# Nanobody substitutions against acyl carrier protein

Target, acyl carrier protein: MKPTHAQIVSGIVQLVREATADWDLDLEDLGPDSKLVADLCFSSVDFVHLVASVEMRYGRKLQFEKLLIRDGAYRTELTVGELAQFVDDEYDHESQGPRPA

Starting nanobody (both chains are numbered sequentially): QVQLVESGGGLVQPGGSLRLSCAASGFTSSNVVMGWYRQAPGKQRELVARFISRRKTIYADSVKGRFTISGDNAKNTVYLQMNSLKPEDTAVYYCNALEFSPGNPLLFKDYWGQGTQVTVSS

Computed backbone of the complex, before any changes:
């Protein structure tokens, strides 16, 4: 049961809305262009919580470390839309075993 | 050097209980959160439970009400109490630790244990 891209975007937006519901933020414009750090003020713990919620929603381990390295460098920002696209891209991949440290 | 060591797996009959333990070493800070994943043959590895803090835990729907995660991130130990076990819970269970860097909320490393087998069978 593979969700469509639009369903993934909507699901990720909803998970972000739930995570930020009591943060005293204006969420009227929450959407794919919303930035997790600059706009929504996610901390590391907030991001881990969001990742866990995404993995639970889609029933699989997602390789989020691949999302965080672009062109050989760690990114410091991520939009809701970029997270959704990553989930979409990873949805078709086979399960992968533990990664070595 | 970080090491995660799981224990407590085994063979158990349906309805039985097991308690998994994970001891981590080599972390020197409280910028670590721990959890459990499982992987059954032919299936994707999935999150079972994450212990973010005493007030922030997450469970897969399939285990809610049956499994309890506990621990203390400062003690580098996490436990998974598994009750009312079903054949569908049969899998290798992996301890996971996420280590975060100050200054970049998106920068983390994950560490994995070797896994411990849980088999639920008559």
């Amino acid at each position: 049961m593979k969700p469509t891209h639009a369903q993934i975007v909507s699901g990720i937006v909803q998970l972000v809305r739930e995570a930020t519901a009591d943060w005293d933020l204006d969420l009227e414009d929450l959407g794919p262009d919303s930035k997790l750090v600059a706009d929504l003020c996610f901390s590391s713990v907030d991001f881990v919580h969001l990742v866990a919620s995404v993995e639970m929603r889609y029933g699989r381990k997602l390789q989020f470390e691949k999302l965080l390295i672009r062109d050989g460098a760690y990114r410091t920002e991520l939009t809701v839309g970029e997270l959704a696209q990553f989930v979409d891209d990873e949805y078709d991949h086979e399960s992968q075993g533990p990664r070595p440290a | 050097q970080v090491q995660l060591v799981e224990s407590g797996g085994g063979l158990v009959q349906p309805g039985g209980s097991l308690r998994l333990s994970c001891a981590a070493s080599g972390f020197t800070s409280s910028n670590v959160v721990m959890g459990w994943y499982r992987q059954a043959p032919g299936k994707q590895r999935e999150l079972v439970a994450r212990f973010i803090s005493r007030r922030k835990t997450i469970y897969a729907d399939s285990v809610k009400g049956r499994f309890t995660i506990s621990g203390d991130n400062a003690k580098n130990t996490v436990y998974l109490q598994m009750n009312s076990l079903k054949p569908e819970d049969t899998a290798v269970y992996y301890c996971n630790a996420l280590e975060f860097s100050p200054g970049n909320p998106l920068l983390f490393k994950d560490y994995w244990g070797q896994g411990t087998q849980v088999t639920v069978s008559s």

All structures and binding effects here are computed, and none is measured experimentally.

## CDR2 and the CDR3 contact patch

The first mutant combines p.Tyr59Asp in the binder's CDR2 with p.Phe108Met in CDR3, and the modelled interaction gets much stronger. Residue 59 only grazes target Met56, before and after. Phe108 rests on target Phe47 and Leu68, whereas Met108 also reaches Ser44, Val48 and Phe64. A flexible hydrophobic chain may fit this mostly nonpolar patch better than a rigid ring, though the pair leaves credit unassigned. This mutant becomes the parent sequence.

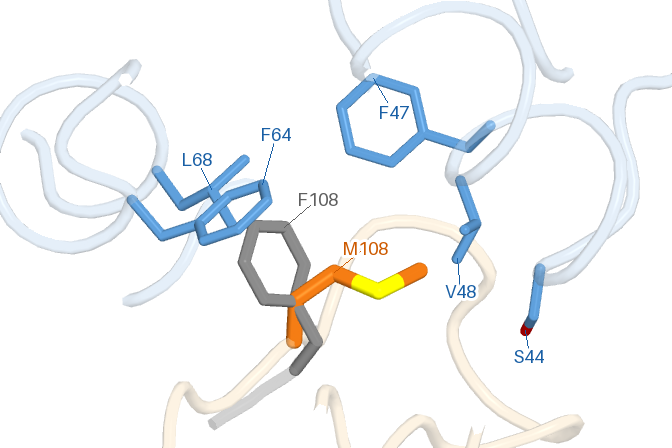
The p.Phe108Met site, with the old side chain gray, the new one orange, and target Ser44, Phe47, Val48, Phe64 and Leu68 blue. Here and below, any dashes link polar atoms that lie close in one sampled model; the text counts only contacts that most of the models share.

In CDR3, p.Pro105Thr makes no appreciable computed difference. Threonine keeps proline's contacts with target Val37 and Ser43 and adds a backbone hydrogen bond to Ser44. That bond may merely offset the loss of proline's rigidity. Pro105 stays.

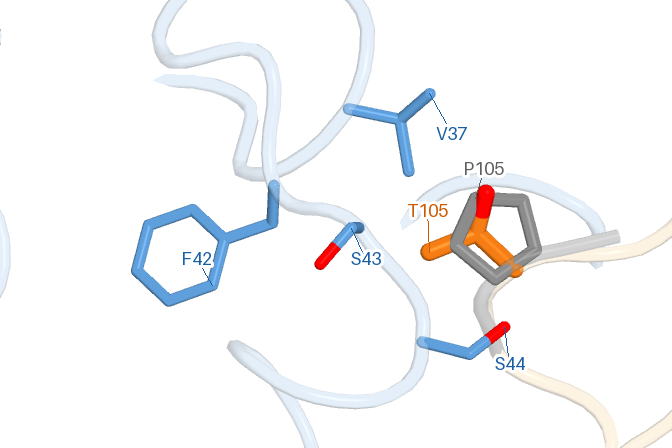
The p.Pro105Thr site beside target Val37, Phe42, Ser43 and Ser44.

Pairing p.Leu106Phe with the reversion p.Met108Phe is computed to be strongly unfavorable. Binder Phe106 keeps leucine's contacts with target Val37, Phe47 and Thr76 through Leu78, adding Leu36 and Leu68. Phe108 gains a backbone hydrogen bond to target Tyr74 but gives up Ser44, Val48 and Phe64, and binder Asp110 also leaves Phe64. The lost packing plausibly outweighs the gains, and neither substitution is kept.

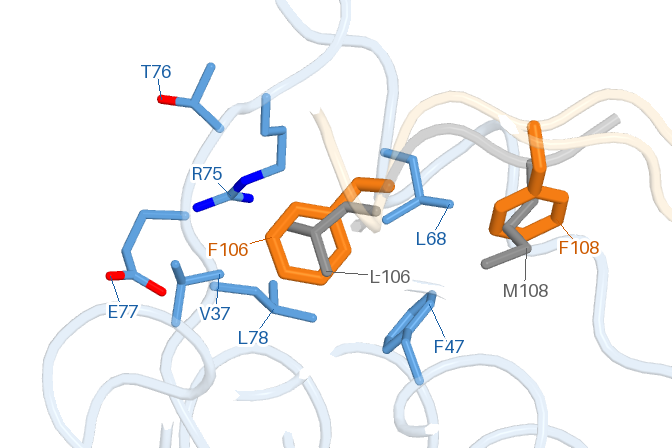
The p.Leu106Phe and p.Met108Phe sites among target Val37, Phe47, Leu68 and Arg75 through Leu78.

With p.Asp59Tyr and p.Leu106Phe, the mutant roughly matches the parent sequence in silico. Tyr59 grazes target Met56 just as aspartate does, while Phe106 extends to target Leu36, Leu68 and Arg75. Binder Met108 loses target Ser44 and gains a backbone hydrogen bond to Tyr74. Since Phe106 is tolerated here, the previous loss more likely involves Phe108. The parent sequence is unchanged.

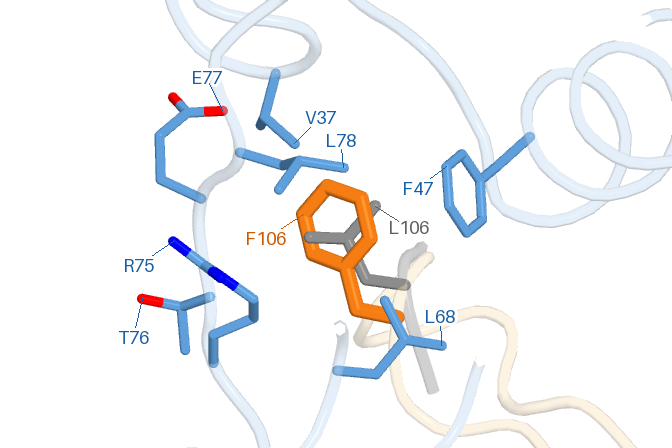
The p.Leu106Phe site against target Val37, Phe47, Leu68 and Arg75 through Leu78.

Together, p.Arg50Ser in CDR2 and p.Asp110Phe in CDR3 are expected to hurt considerably. Ser50 touches target His49, where arginine has no stable partner. Phe110 meets target Val48 and Leu68, but aspartate's salt bridge to Lys61 and contact with Phe64 disappear, as does binder Tyr37's packing on target Glu55. The new nonpolar contacts may be a poor trade for the charge pair, although Ser50 could also contribute. Both are dropped.

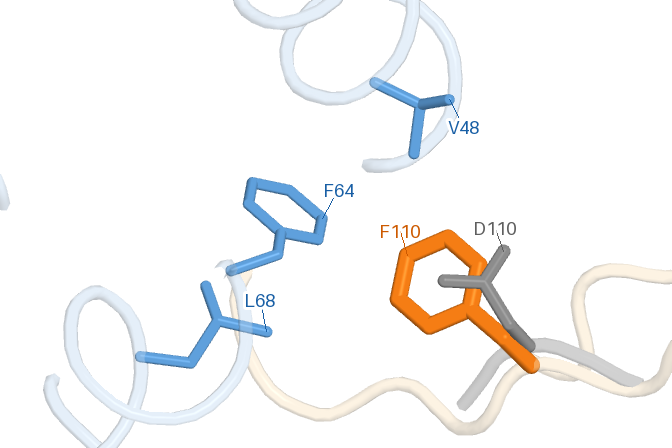
The p.Asp110Phe site near target Val48, Phe64 and Leu68, with the old binder overlaid on the new pose.

With p.Met108Glu, the modelled interaction gets much weaker. The mutant cannot be placed reliably on the target, so its contacts are unknown. Methionine lies against target Phe47, Val48, Phe64 and Leu68, where burying a carboxylate would probably be costly. Met108 remains.

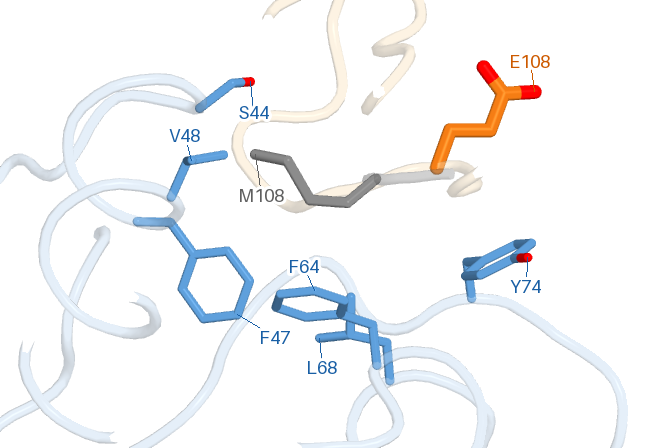
The p.Met108Glu site with target Ser44, Phe47, Val48, Phe64, Leu68 and Tyr74.

## CDR3 beside target Tyr74

The substitution p.Leu107Arg is computed to be favorable. Both side chains lie against target Tyr74, and neighboring binder Met108 gains a backbone hydrogen bond to that residue. Arginine's long chain can rest on an aromatic ring while its charge stays solvated, which may suit this spot. Arg107 joins the parent sequence.

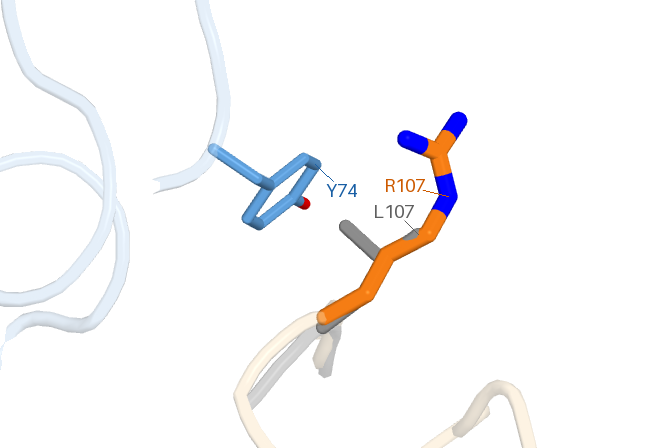
The p.Leu107Arg site next to target Tyr74.

Next, p.Arg107Lys leaves the modelled interaction essentially unchanged. Lysine also contacts target Tyr74, suggesting that arginine's guanidinium group is not specifically required. Arg107 is retained.

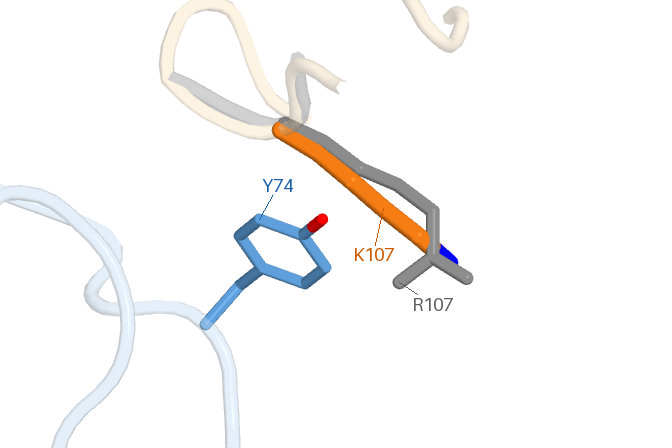
The p.Arg107Lys site next to target Tyr74.

## CDR3 against target Val48 and the surrounding loops

The mutant carrying p.Asp59Asn and p.Leu98Phe underperforms by a wide margin in silico. Residue 59 still only brushes target Met56. In CDR3, Leu98 touches target Val48 and Phe64, but Phe98 keeps only Val48. Some contacts form elsewhere, while binder Ile52, Leu106 and Met108 lose target Val48, Leu78 and Ser44, respectively. The larger ring may disturb nearby packing, though its effect is not isolated. Neither is adopted.

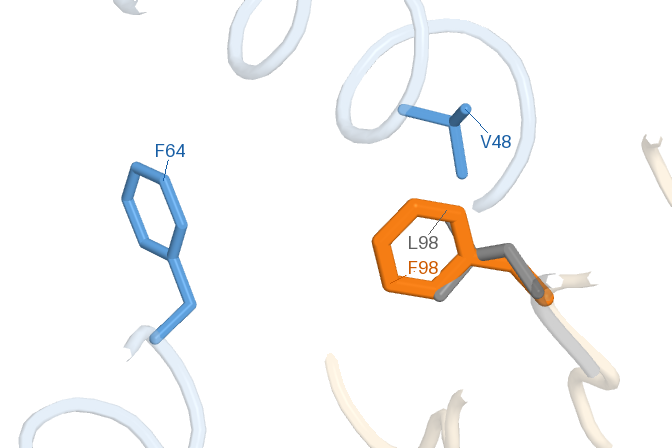
The p.Leu98Phe site near target Val48 and Phe64.

Combining p.Leu98Pro and p.Leu106Tyr makes the modelled interaction far weaker. No dependable binding arrangement emerges to compare with the leucines' contacts. Proline could distort the base of CDR3, or tyrosine's hydroxyl could sit poorly near target Val37, Phe47 and Leu78. The causes cannot be separated, and both leucines stay.

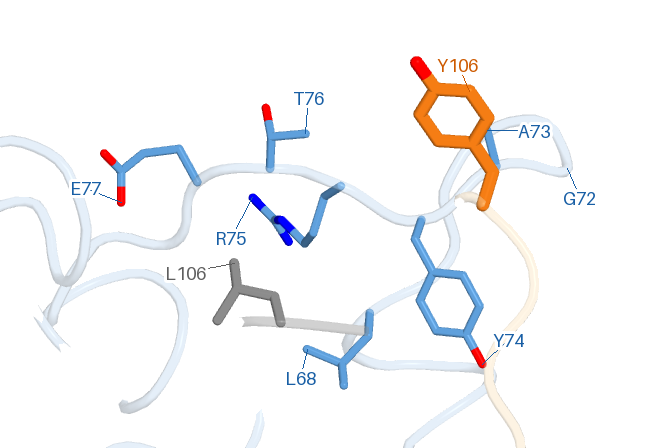
The p.Leu106Tyr site near target Leu68 and Gly72 through Glu77, with the mutant overlaid on the parent sequence's pose.

The CDR3 pair p.Gly103Asp and p.Leu106Phe is expected to help. Asp103 lightly touches target Ser44, where glycine has no steady contact. Phe106 retains leucine's partners and adds target Leu36 and Leu68, apparently filling the hydrophobic space more fully. Binder Arg45, Ala60 and Phe100 gain packing on target Lys61, Met56 and Val48, respectively, while Met108 loses Ser44. Phe106 brought no net benefit in earlier combinations, so it cannot take sole credit. Both enter the parent sequence.

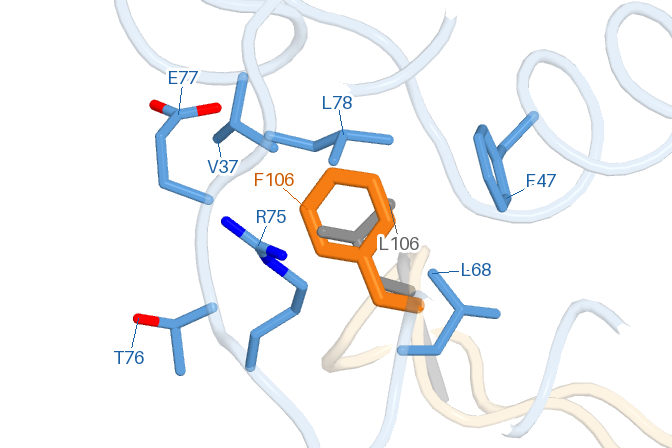
The p.Leu106Phe site surrounded by target Val37, Phe47, Leu68 and Arg75 through Leu78.

With p.Met108Trp, the mutant underperforms in silico. Tryptophan keeps target Phe47, Leu68 and the backbone hydrogen bond to Tyr74, but trades Val48 for Phe64. Binder Phe100 also loses target Val48, and binder Leu47 loses Glu55. The bulky ring seems to fit less readily than methionine, which stays.

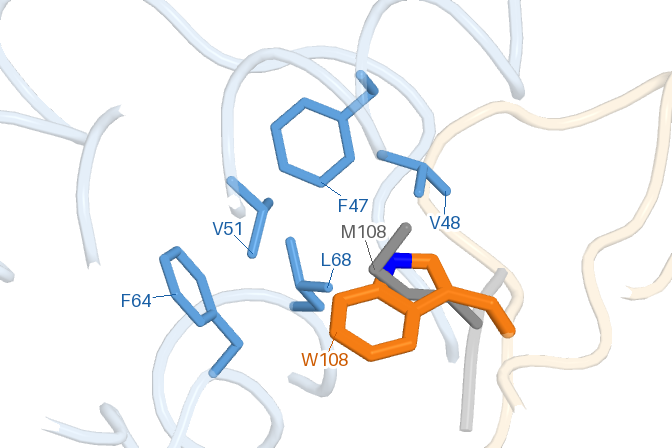
The p.Met108Trp site among target Phe47, Val48, Val51, Phe64 and Leu68.

The substitution p.Leu98Ile is computed to be about neutral. Either isomer contacts target Val48, consistent with a preference for a medium aliphatic side chain. Binder Arg45 and Ile58 lose packing on target Lys61 and Ala52 without evident cost. Leu98 is kept.

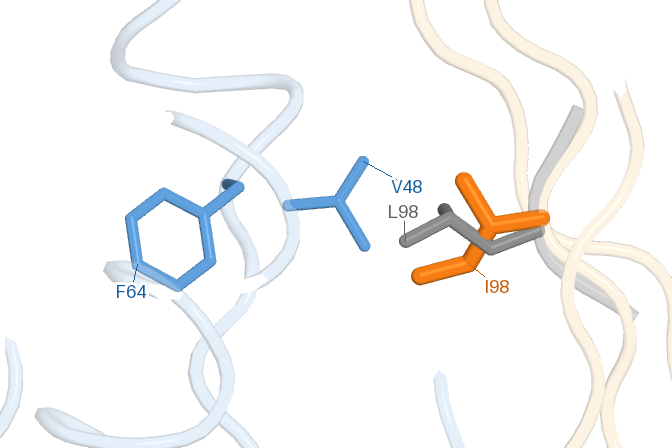
The p.Leu98Ile site near target Val48 and Phe64.

Introducing p.Pro102Gly with p.Met108Thr is expected to hurt. Binder residue 102 skims target Ser44 either way. Thr108 preserves the backbone hydrogen bond to target Tyr74 but loses Phe47, Val48 and Leu68. Threonine is probably too short to reach them, and glycine may also loosen the loop. The parent sequence stands.

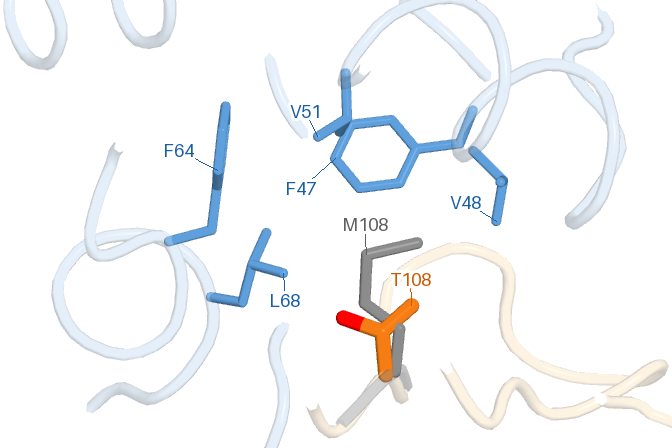
The p.Met108Thr site facing target Phe47, Val48, Val51, Phe64 and Leu68.

## The Tyr74–Arg75 loop and the helix facing CDR2

For p.Asn104Tyr with p.Arg107Tyr, the modelled interaction is about as strong as before. Binder Tyr104 forfeits asparagine's hydrogen bond to the target Arg75 backbone and finds no stable partner, while Tyr107 keeps target Tyr74. Framework Gln44 gains hydrogen bonds to target His93 and Ser95, perhaps offsetting that loss and reduced packing by binder Tyr37, Phe100 and Pro105. Neither tyrosine is carried forward.

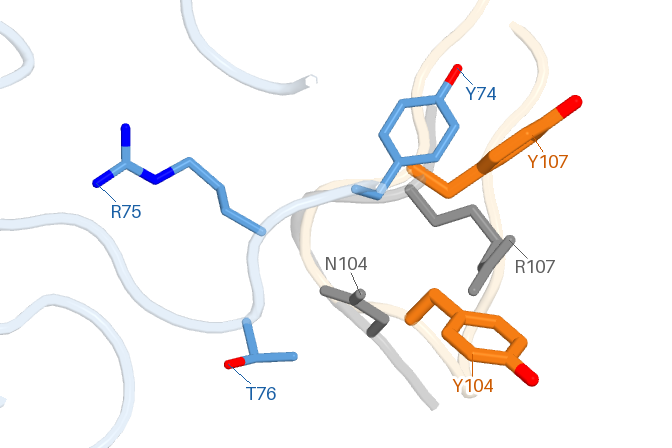
The p.Asn104Tyr and p.Arg107Tyr sites along target Tyr74, Arg75 and Thr76.

The combination of p.Ile58Val and p.Arg107Leu is computed to be unfavorable. In CDR2, the shorter Val58 keeps target Ala52 and Met56 but no longer reaches His49. Leu107 still touches target Tyr74, but binder Met108 loses its backbone hydrogen bond there, and binder Asp110 approaches the like-charged target Glu65. The result agrees with the earlier advantage of arginine over leucine, leaving valine's share uncertain. Both are discarded.

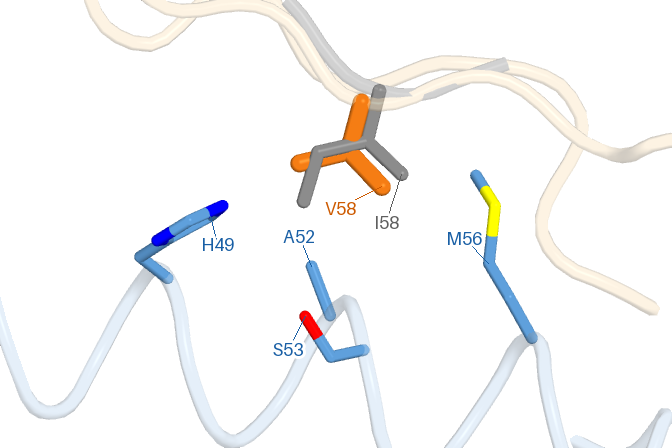
The p.Ile58Val site against target His49, Ala52, Ser53 and Met56.

## What the predictions favor

The best design carries p.Tyr59Asp, p.Gly103Asp, p.Leu106Phe, p.Leu107Arg and p.Phe108Met. It far outperforms the starting nanobody in silico, with a confidently modelled interface.

Final sequence: QVQLVESGGGLVQPGGSLRLSCAASGFTSSNVVMGWYRQAPGKQRELVARFISRRKTIDADSVKGRFTISGDNAKNTVYLQMNSLKPEDTAVYYCNALEFSPDNPFRMKDYWGQGTQVTVSS

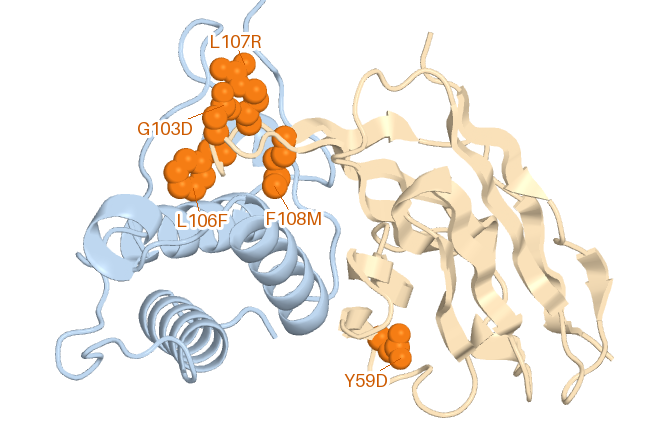
The final complex, with the target pale blue, the binder pale orange, and side chains that differ from the start as orange spheres.

The predictions favor a hydrophobic CDR3 core. Binder position 108 does best with flexible methionine against target Phe47, Val48 and Leu68. Position 106 accepts leucine or phenylalanine among target Val37, Phe47 and Leu78, and position 98 takes leucine or isoleucine against Val48. At 107, arginine or lysine suits target Tyr74, and tyrosine is tolerated in the one pairing tested.

Around this core, the models retain binder Asp110's salt bridge to target Lys61 and Ile58's packing on His49, Ala52 and Met56. Framework Tyr37 and Arg45, never varied, hydrogen-bond to target Glu55 and the Lys61 backbone. Binder Asp59 and Asp103 scarcely touch the target, and their individual value is unresolved.

The predictions argue against glutamate or tryptophan at 108 and leucine at 107. Phenylalanine or threonine at 108, phenylalanine or proline at 98, tyrosine at 106 and phenylalanine at 110 also look risky, although each was compared alongside another substitution.